The starting design is a 120-residue nanobody set against a bacterial DUF2283 domain-containing protein, with CDR3 lying along the target's strands and CDR2 beside it. All structures and binding effects described here are predictions, and none has been measured.

Target sequence: MMKVRYNREADIATLELNSKKIDHAQEAQNIIIHFSKDDEPVLLEILNASEFLTGITKATIRSTKEKAVKL

Starting nanobody: QVQLVETGGGLVQAGGSLRLSCAASGNISSINIMGWFRQAPGKQRELVAAILSGGRTVYADSVKGRFTISRDNTKGSVYLQMNSLKPEDTAVYYCAAGKYGSFSGPWDYWGRGTQVTVSS

Here is the predicted structure of the unmutated complex.
Amino acid sequence: MMKVRYNREADIATLELNSKKIDHAQEAQNIIIHFSKDDEPVLLEILNASEFLTGITKATIRSTKEKAVKL
Amino acid sequence: QVQLVETGGGLVQAGGSLRLSCAASGNISSINIMGWFRQAPGKQRELVAAILSGGRTVYADSVKGRFTISRDNTKGSVYLQMNSLKPEDTAVYYCAAGKYGSFSGPWDYWGRGTQVTVSS
């Protein structure tokens, strides 16, 4: 089951994709993806999450047509 | 097996500075994240600052601009420079380390803590 957590003090959102043990990670911008030993995605960390999610939310409610929104 | 030992805590007046040090021993090559947590009486332990082996850092909003975390990967040491201290910073500060480089945990190793007291 997917779980979402938010650390208000650090502004980190954490998406737990499954319960497997994390082994290694890749960083891309404000996102860190953690993988199991078998390279299955396990955990997603979104840094500066409030700004990131606000931008996505604005994109979902601003238009009925697809249009790129700067983040 | 890793042991963490904190030093540098103490009593300081508001506006002052302290520098915390944490020395790791044992299998330090397995550590991919180090950080500082704090716990004030009656409160839950909270992340203050953390640093990945690659240098990426995270800070709690309440300490941004005042605290700086740094790391010596070869010695397995982590440091916390605490400036412009406030009475709200009063807590036991714990050094922590993790094998897997996640800010969200698990945090596999913990020190015993060092008291920081900021008087007004």
């Amino acid at each position: 089951m997917m779980k979402v957590r938010y650390n208000r003090e650090a502004d980190i959102a954490t998406l737990e994709l499954n319960s497997k043990k994390i082994d290694h990670a890749q960083e891309a911008q404000n996102i860190i993806i953690h993988f199991s030993k078998d390279d299955e995605p396990v955990l997603l960390e979104i840094l500066n999450a409030s700004e990131f999610l606000t931008g996505i939310t604005k994109a979902t409610i601003r238009s009925t047509k697809e249009k790129a929104v700067k983040l | 097996q890793v042991q963490l030992v904190e030093t540098g805590g103490g009593l300081v007046q508001a506006g002052g500075s302290l520098r915390l040090s944490c020395a790791a021993s044992g299998n330090i090559s397995s550590i991919n994240i180090m950080g500082w947590f704090r716990q004030a009486p009656g409160k839950q332990r909270e992340l203050v600052a953390a640093i990945l082996s690659g240098g990426r850092t995270v800070y709690a909003d309440s300490v941004k601009g005042r605290f700086t975390i740094s790391r010596d990967n070869t010695k397995g040491s982590v440091y916390l420079q605490m400036n412009s201290l406030k009475p709200e910073d009063t807590a036991v500060y714990y050094c922590a380390a993790g094998k897997y480089g996640s800010f969200s945990g698990p945090w596999d190793y913990w020190g015993r803590g060092t008291q920081v007291t900021v008087s007004s």

Numbering is sequential along each chain and follows no antibody scheme. In CDR3, Ser102, Phe103 and Ser104 all hydrogen bond to target Glu45. Phe103 also rests on a hydrophobic patch of target Ile12, Ile32 and Leu47, while Tyr100 and Pro106 meet target Ile22. In CDR2, Arg56 forms a salt bridge with target Glu27, and Val58 covers part of the same patch. Framework residues 60 to 62 touch target Glu9, which also lies near the like-charged binder Glu46. Each round edits the incumbent, the best design so far.

Round 1 tries R56L, S102Y and G105F, and predicted affinity falls. Leucine cannot keep the salt bridge from Arg56 to target Glu27, and the other edits put large rings in place of small residues near target Glu45 and Leu43. The variant has no reliable placement, so lost charge pairing and crowding are only inferences.

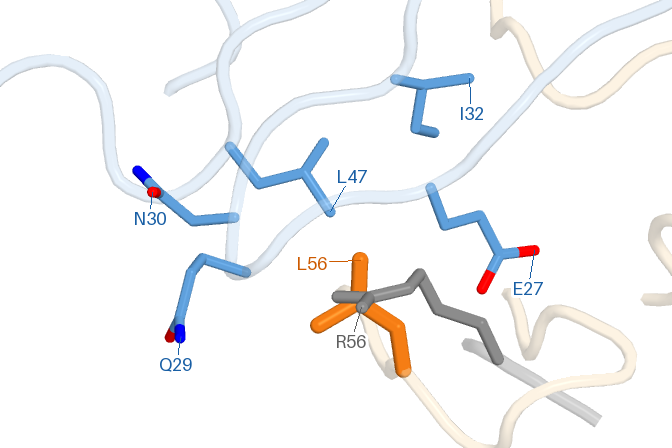
R56L is shown with target Glu27, Gln29 and Leu47, with the old side chain gray, the new one orange and target residues blue. In every panel, a dashed line is a polar contact in that particular model; some don't hold up in repeat predictions, and the text doesn't count them.

Round 2 pairs R56H with G101R and ranks far worse. Histidine is shorter than arginine and mostly neutral, a poor partner for target Glu27. Binder Gly101 only grazes target His34 and may have no room for arginine, but with the pose unresolved, either edit could be responsible.

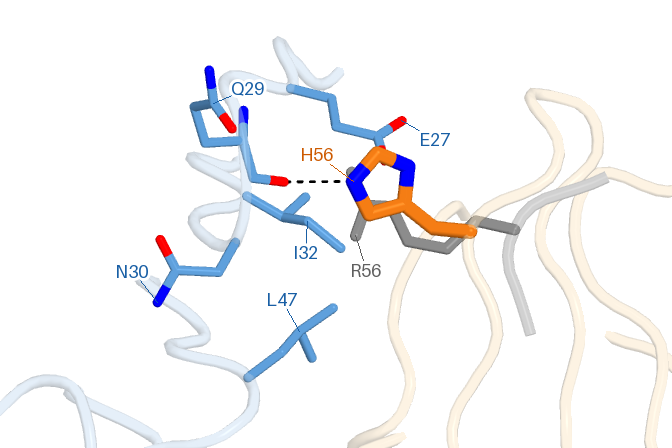
R56H is shown beside target Glu27, Gln29 and Leu47.

In round 3, I33V, V58A and G105A are expected to reduce affinity sharply. Alanine offers less surface than Val58 to target Ile12 and Leu47. Binder Ile33 and Gly105 make little or no contact, though changing them could alter loop shape. No dependable complex emerges to distinguish these possibilities.

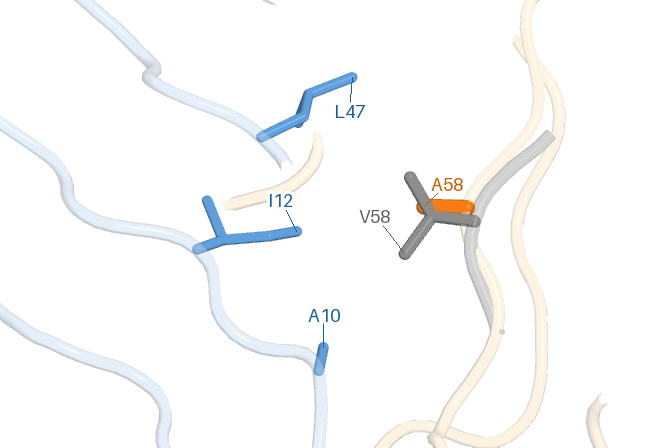
V58A appears with target Ala10, Ile12 and Leu47.

Round 4 brings Y100E and F103D, and predicted affinity falls steeply. Binder Tyr100 lies along target Lys21, Ile22 and Asp23, and Phe103 covers the hydrophobic patch. Both rings become acids, and the fit becomes uncertain. Aspartate seems especially ill suited to a nonpolar site next to target Glu45.

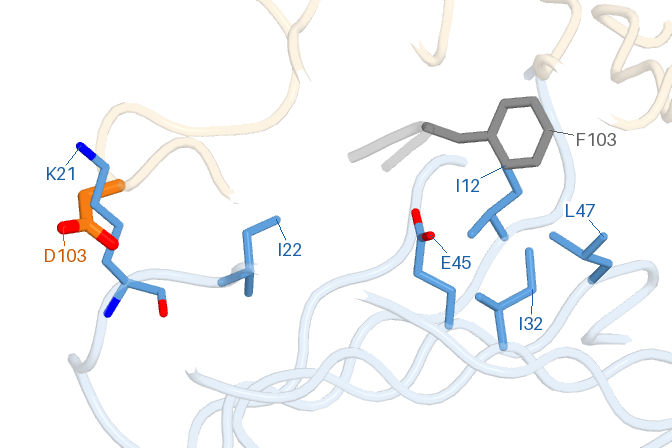
F103D is laid onto the incumbent's pose, with target Ile12, Ile32, Glu45 and Leu47.

With R56L and F103Y, round 5 ranks much worse. The binder again gives up its salt bridge to target Glu27, and the ring at 103 gains a hydroxyl that may be costly to bury against target Ile12 and Ile32. The new contacts cannot be assigned with confidence.

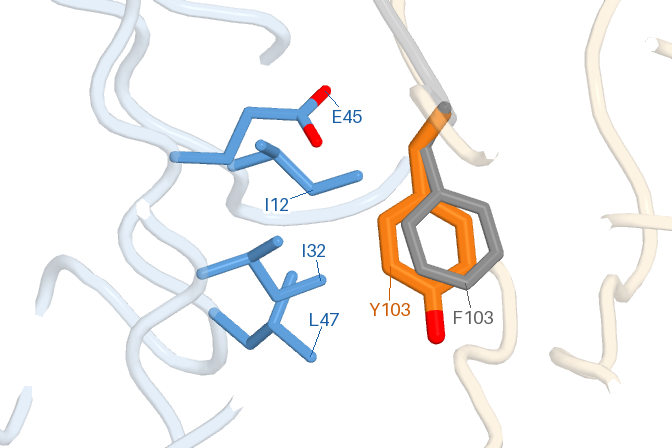
F103Y is drawn among target Ile12, Ile32, Glu45 and Leu47.

Round 6 combines Y100F and P106I, which are expected to reduce affinity greatly. Both original residues lean on target Ile22. The replacements are hydrophobic, but one lacks tyrosine's hydroxyl and the other lacks proline's backbone constraint. A less ordered CDR3 is plausible, although there is no settled pose to confirm it.

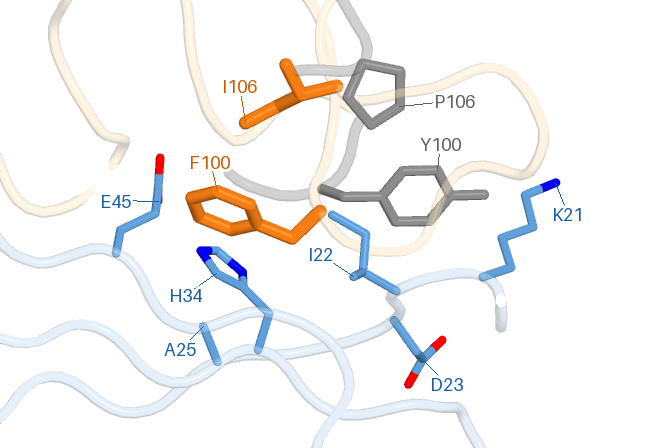
Y100F and P106I are overlaid on the incumbent's pose near target Lys21, Ile22 and Asp23.

Round 7 makes R56Y, V58K and S104D, and predicted affinity falls a long way. The variant finds no clear position on the target. Judging from the old contacts, it loses the salt bridge to target Glu27, brings a charge to the hydrophobic patch, and puts an acid where Ser104 hydrogen bonds to target Thr14 and Glu45.

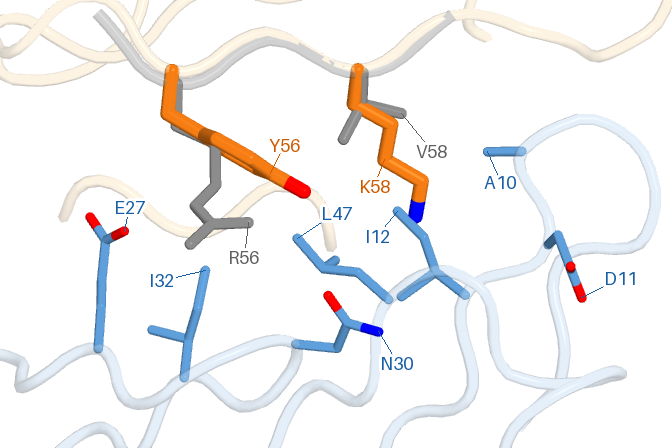
R56Y and V58K are placed on the incumbent's pose, with target Ile12, Glu27 and Leu47.

The edits in round 8 are Y100K, G101A and F103L, and the variant ranks far below the incumbent. Leucine may cover target Ile12, Ile32 and Leu47 less fully than the phenyl ring, and alanine restricts the backbone more than glycine. The pose is uncertain, and the lysine's effect cannot be separated from theirs.

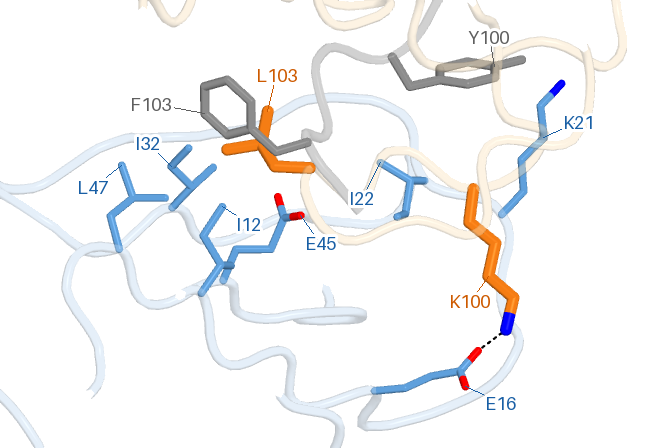
F103L and Y100K are shown with target Ile12, Glu16, Ile22, Ile32 and Leu47.

Round 9 tries V58H, Y59M and S102V, and predicted affinity rises. Binder His58 keeps the contact with target Leu47 but not Ile12. Tyr59 only brushes target Glu9 and Ala10, and Met59 has no steady partner. At 102, serine's hydrogen bond to target Glu45 gives way to valine packing against target His34.

The binder also shifts. Its Gln44 meets target Arg8, its Arg45 forms a salt bridge with target Glu9, and its Glu46 is no longer close to that acid. Arg56 loses its contacts with target Gln29 and Leu47. Better charge pairing may explain the gain, though no single edit can be credited. All three carry forward into the new incumbent.

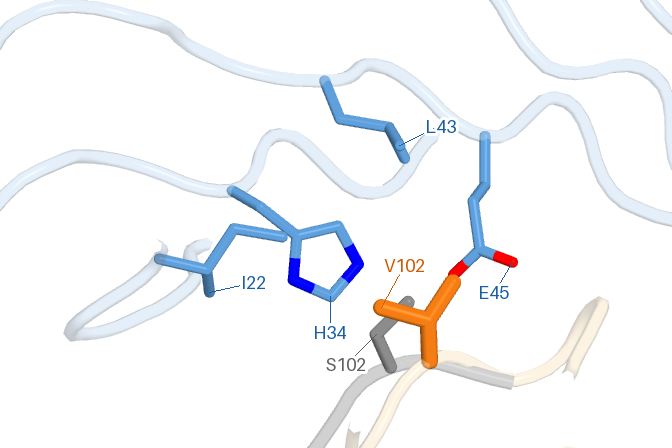
S102V is shown with target Ile22, His34, Leu43 and Glu45.

Round 10 applies R56H, F103H and S104Y and ranks far worse. In the shifted incumbent, Ser104 sits against target Ile12 while its backbone hydrogen bonds to target Asn7 and Glu45, so tyrosine probably has too little room. The histidines also give up a full charge facing target Glu27 and a nonpolar ring on target Ile32. No trustworthy pose results.

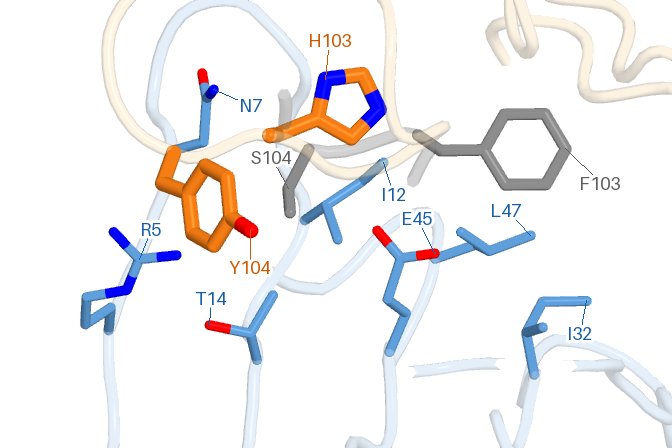
S104Y and F103H are laid onto the incumbent's pose beside target Asn7, Ile12, Ile32 and Glu45.

In round 11, H58A, V102Y and W107Y are expected to reduce affinity substantially. Alanine probably falls short of target Leu47, and tyrosine may be too bulky where Val102 meets target His34. Binder Trp107 has no steady target contact, so any effect there may be on the loop itself. The new arrangement remains unresolved.

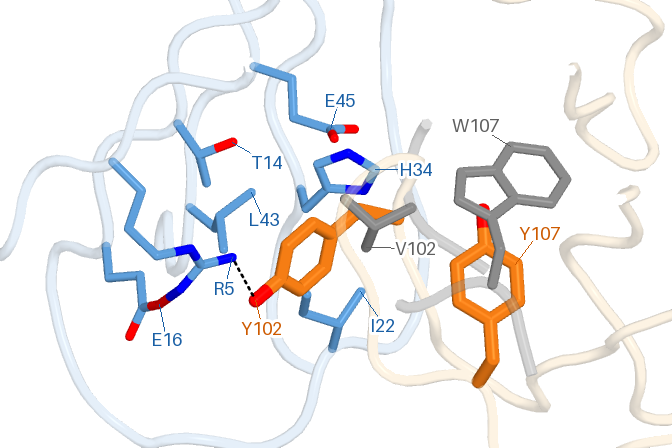
V102Y and W107Y appear with target Ile22, His34, Leu43 and Glu45.

Round 12 introduces F103W and S104N, and predicted affinity falls sharply. Both side chains grow where the binder's backbone hydrogen bonds to target Glu45. Extra bulk against target Ile32 and Ile12 could push that backbone away, although the variant cannot be placed well enough to show this.

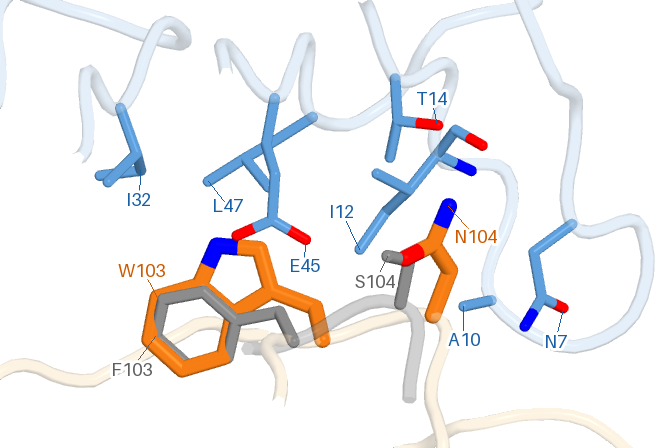
S104N and F103W are overlaid on the incumbent's pose, with target Asn7, Ile12, Ile32 and Glu45.

Round 13, with R56Y, H58Q and F103Y, ranks worse. The binder adopts a different pose. Tyr56 lies against target Gln29, Asn30 and Leu47, without arginine's salt bridge to Glu27. Gln58 trades packing on target Leu47 for hydrogen bonds to the backbone of target Ala10 and Asn48. The ring at 103 leaves target Ile32 and Glu45 for Leu43. These new contacts apparently do not repay the losses.

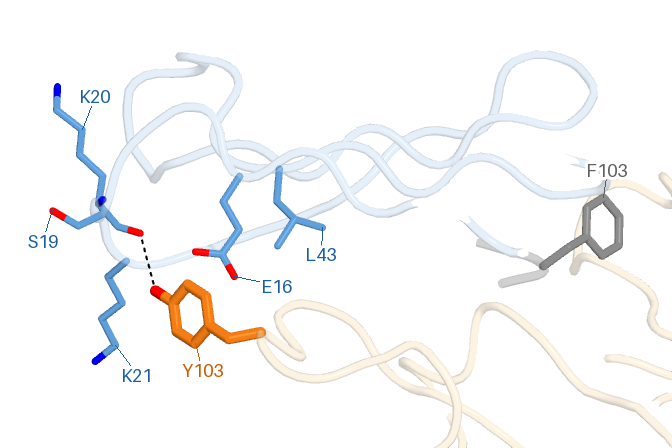
F103Y is shown with the old binder laid onto the new pose, near target Glu16, Lys21 and Leu43.

Round 14 tests Y100W with S104N, and the pair is expected to reduce affinity markedly. Tryptophan enlarges the ring that meets target Ile22, and asparagine again adds bulk near target Ile12 and Glu45. The recurrence casts suspicion on Asn104, but it has not been tested alone and the pose is unclear.

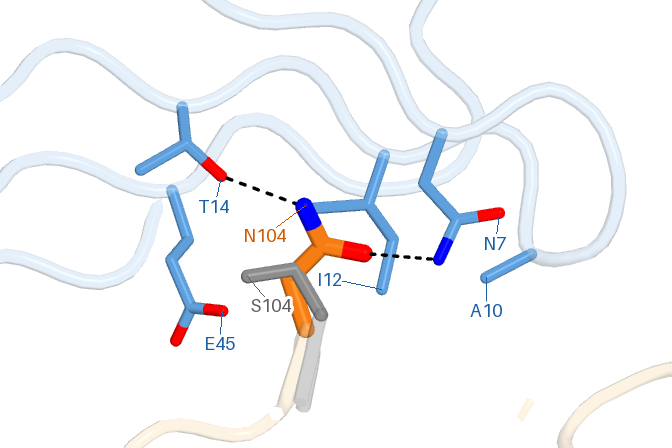
S104N is drawn with target Asn7, Ile12, Thr14 and Glu45.

Round 15 combines M59K and Y100R, which are expected to enhance affinity. Arg100 retains tyrosine's packing against target Ile22 and adds a salt bridge to target Glu16. Its long aliphatic stem and charged tip suit a site with a hydrophobic residue beside an acid. Binder position 59 has no steady contact before or after, so Arg100 is the likelier contributor. Both edits join the incumbent.

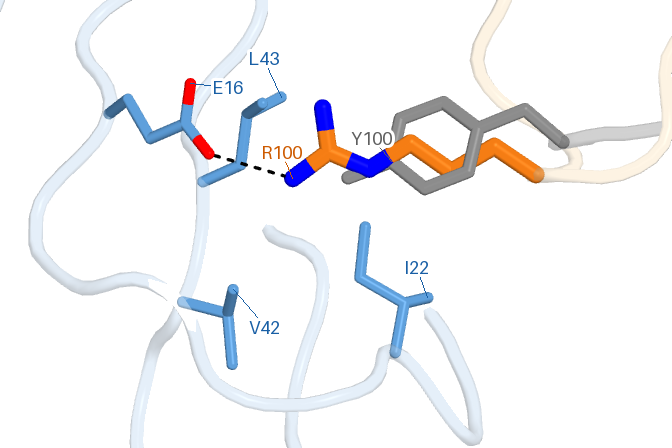
Y100R is shown with target Glu16, Ile22, Val42 and Leu43.

Round 16 makes H58V, G101T and S104H and ranks much worse. Valine at 58 reaches target Leu47 in the starting design, so the other edits look more suspect. Threonine adds a branched side chain near target His34, and histidine may crowd the backbone hydrogen bonds to target Asn7 and Glu45. There is no firm pose to check this against.

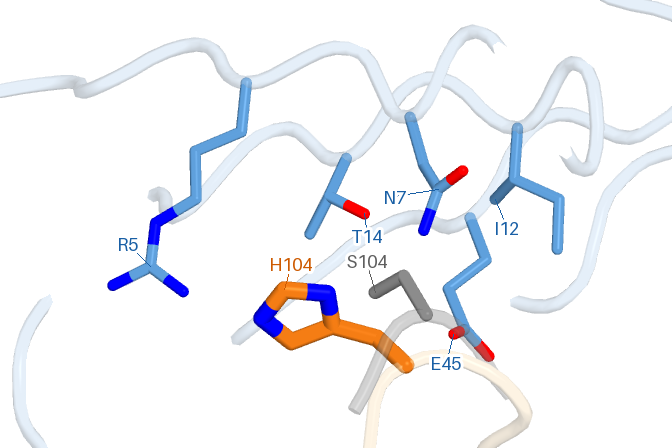
S104H appears among target Asn7, Ile12, Thr14 and Glu45.

With N32K, G54D and S104A in round 17, predicted affinity rises. Ala104 loses serine's side-chain hydrogen bond to target Glu45, yet keeps the backbone bonds to target Asn7 and Glu45 and the packing on Ile12. Binder Val102 also gains contact with target Leu43. Small size therefore seems to matter more at 104 than the hydroxyl. Binder positions 32 and 54 have no steady contacts before or after to explain any share they have in the gain. This variant becomes the incumbent.

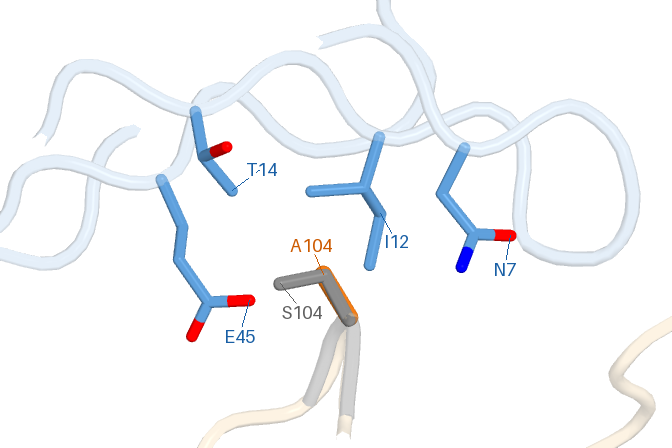
S104A is shown beside target Asn7, Ile12, Thr14 and Glu45.

Round 18 tries H58Y and V102N and ranks worse. Tyr58 stays on target Leu47 and adds a hydrogen bond to the backbone of target Ala10. Asn102 keeps valine's contacts with target Leu43 and Glu45, touches His34 and hydrogen bonds to Glu45. These additions do not explain the decline. It may reflect the cost of burying polar groups, or the packing that binder Phe103 loses against target Glu45.

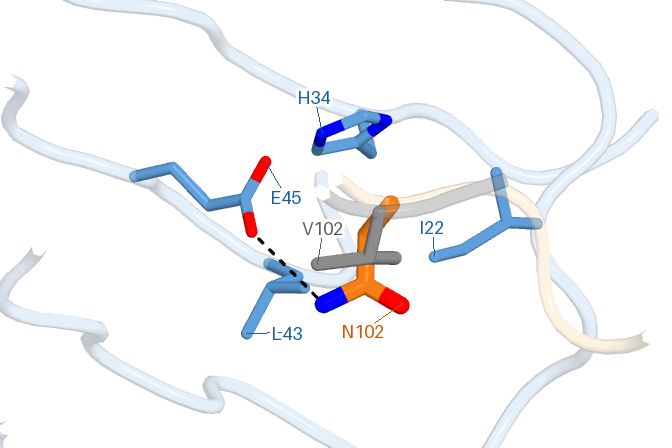
V102N is drawn with target Ile22, His34, Leu43 and Glu45.

The best design overall is the incumbent from round 17, which ranks far better than the start. It differs from the start by N32K, G54D, V58H, Y59K, Y100R, S102V and S104A.

Final nanobody: QVQLVETGGGLVQAGGSLRLSCAASGNISSIKIMGWFRQAPGKQRELVAAILSDGRTHKADSVKGRFTISRDNTKGSVYLQMNSLKPEDTAVYYCAAGKRGVFAGPWDYWGRGTQVTVSS

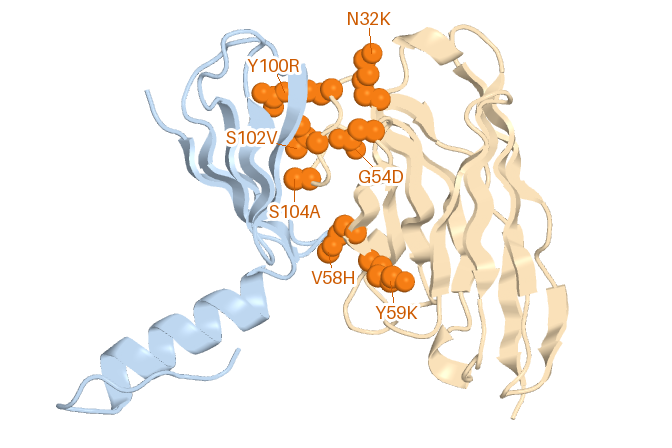
The whole final complex is shown with the target pale blue, the binder pale orange and the side chains that differ from the start as orange spheres.

Against this target, the predictions favor a CDR3 whose backbone at 103 and 104 lies close enough to hydrogen bond with target Glu45, with 104 also reaching Asn7. The preferred side chains are phenylalanine at 103, on target Ile32 and Leu47, a small residue such as alanine at 104, on target Ile12, and a compact nonpolar valine at 102, on target Leu43. Binder His58 adds cover for target Leu47.

Around this core, they favor positive charges facing the target's acids: binder Arg56 with Glu27, Arg100 with Glu16, and framework Arg45 with Glu9. The framework gives further support, with binder Gln44 against target Arg8 and the binder's own Leu47 making a backbone hydrogen bond to target Glu9.

The changes to avoid are replacing binder Arg56, Gly101 or Phe103, enlarging the residue at 104, putting tyrosine at 102, and trimming 58 to alanine. Every variant with one of these ranks worse, although the edits always come in groups, so each preference remains an inference from combinations.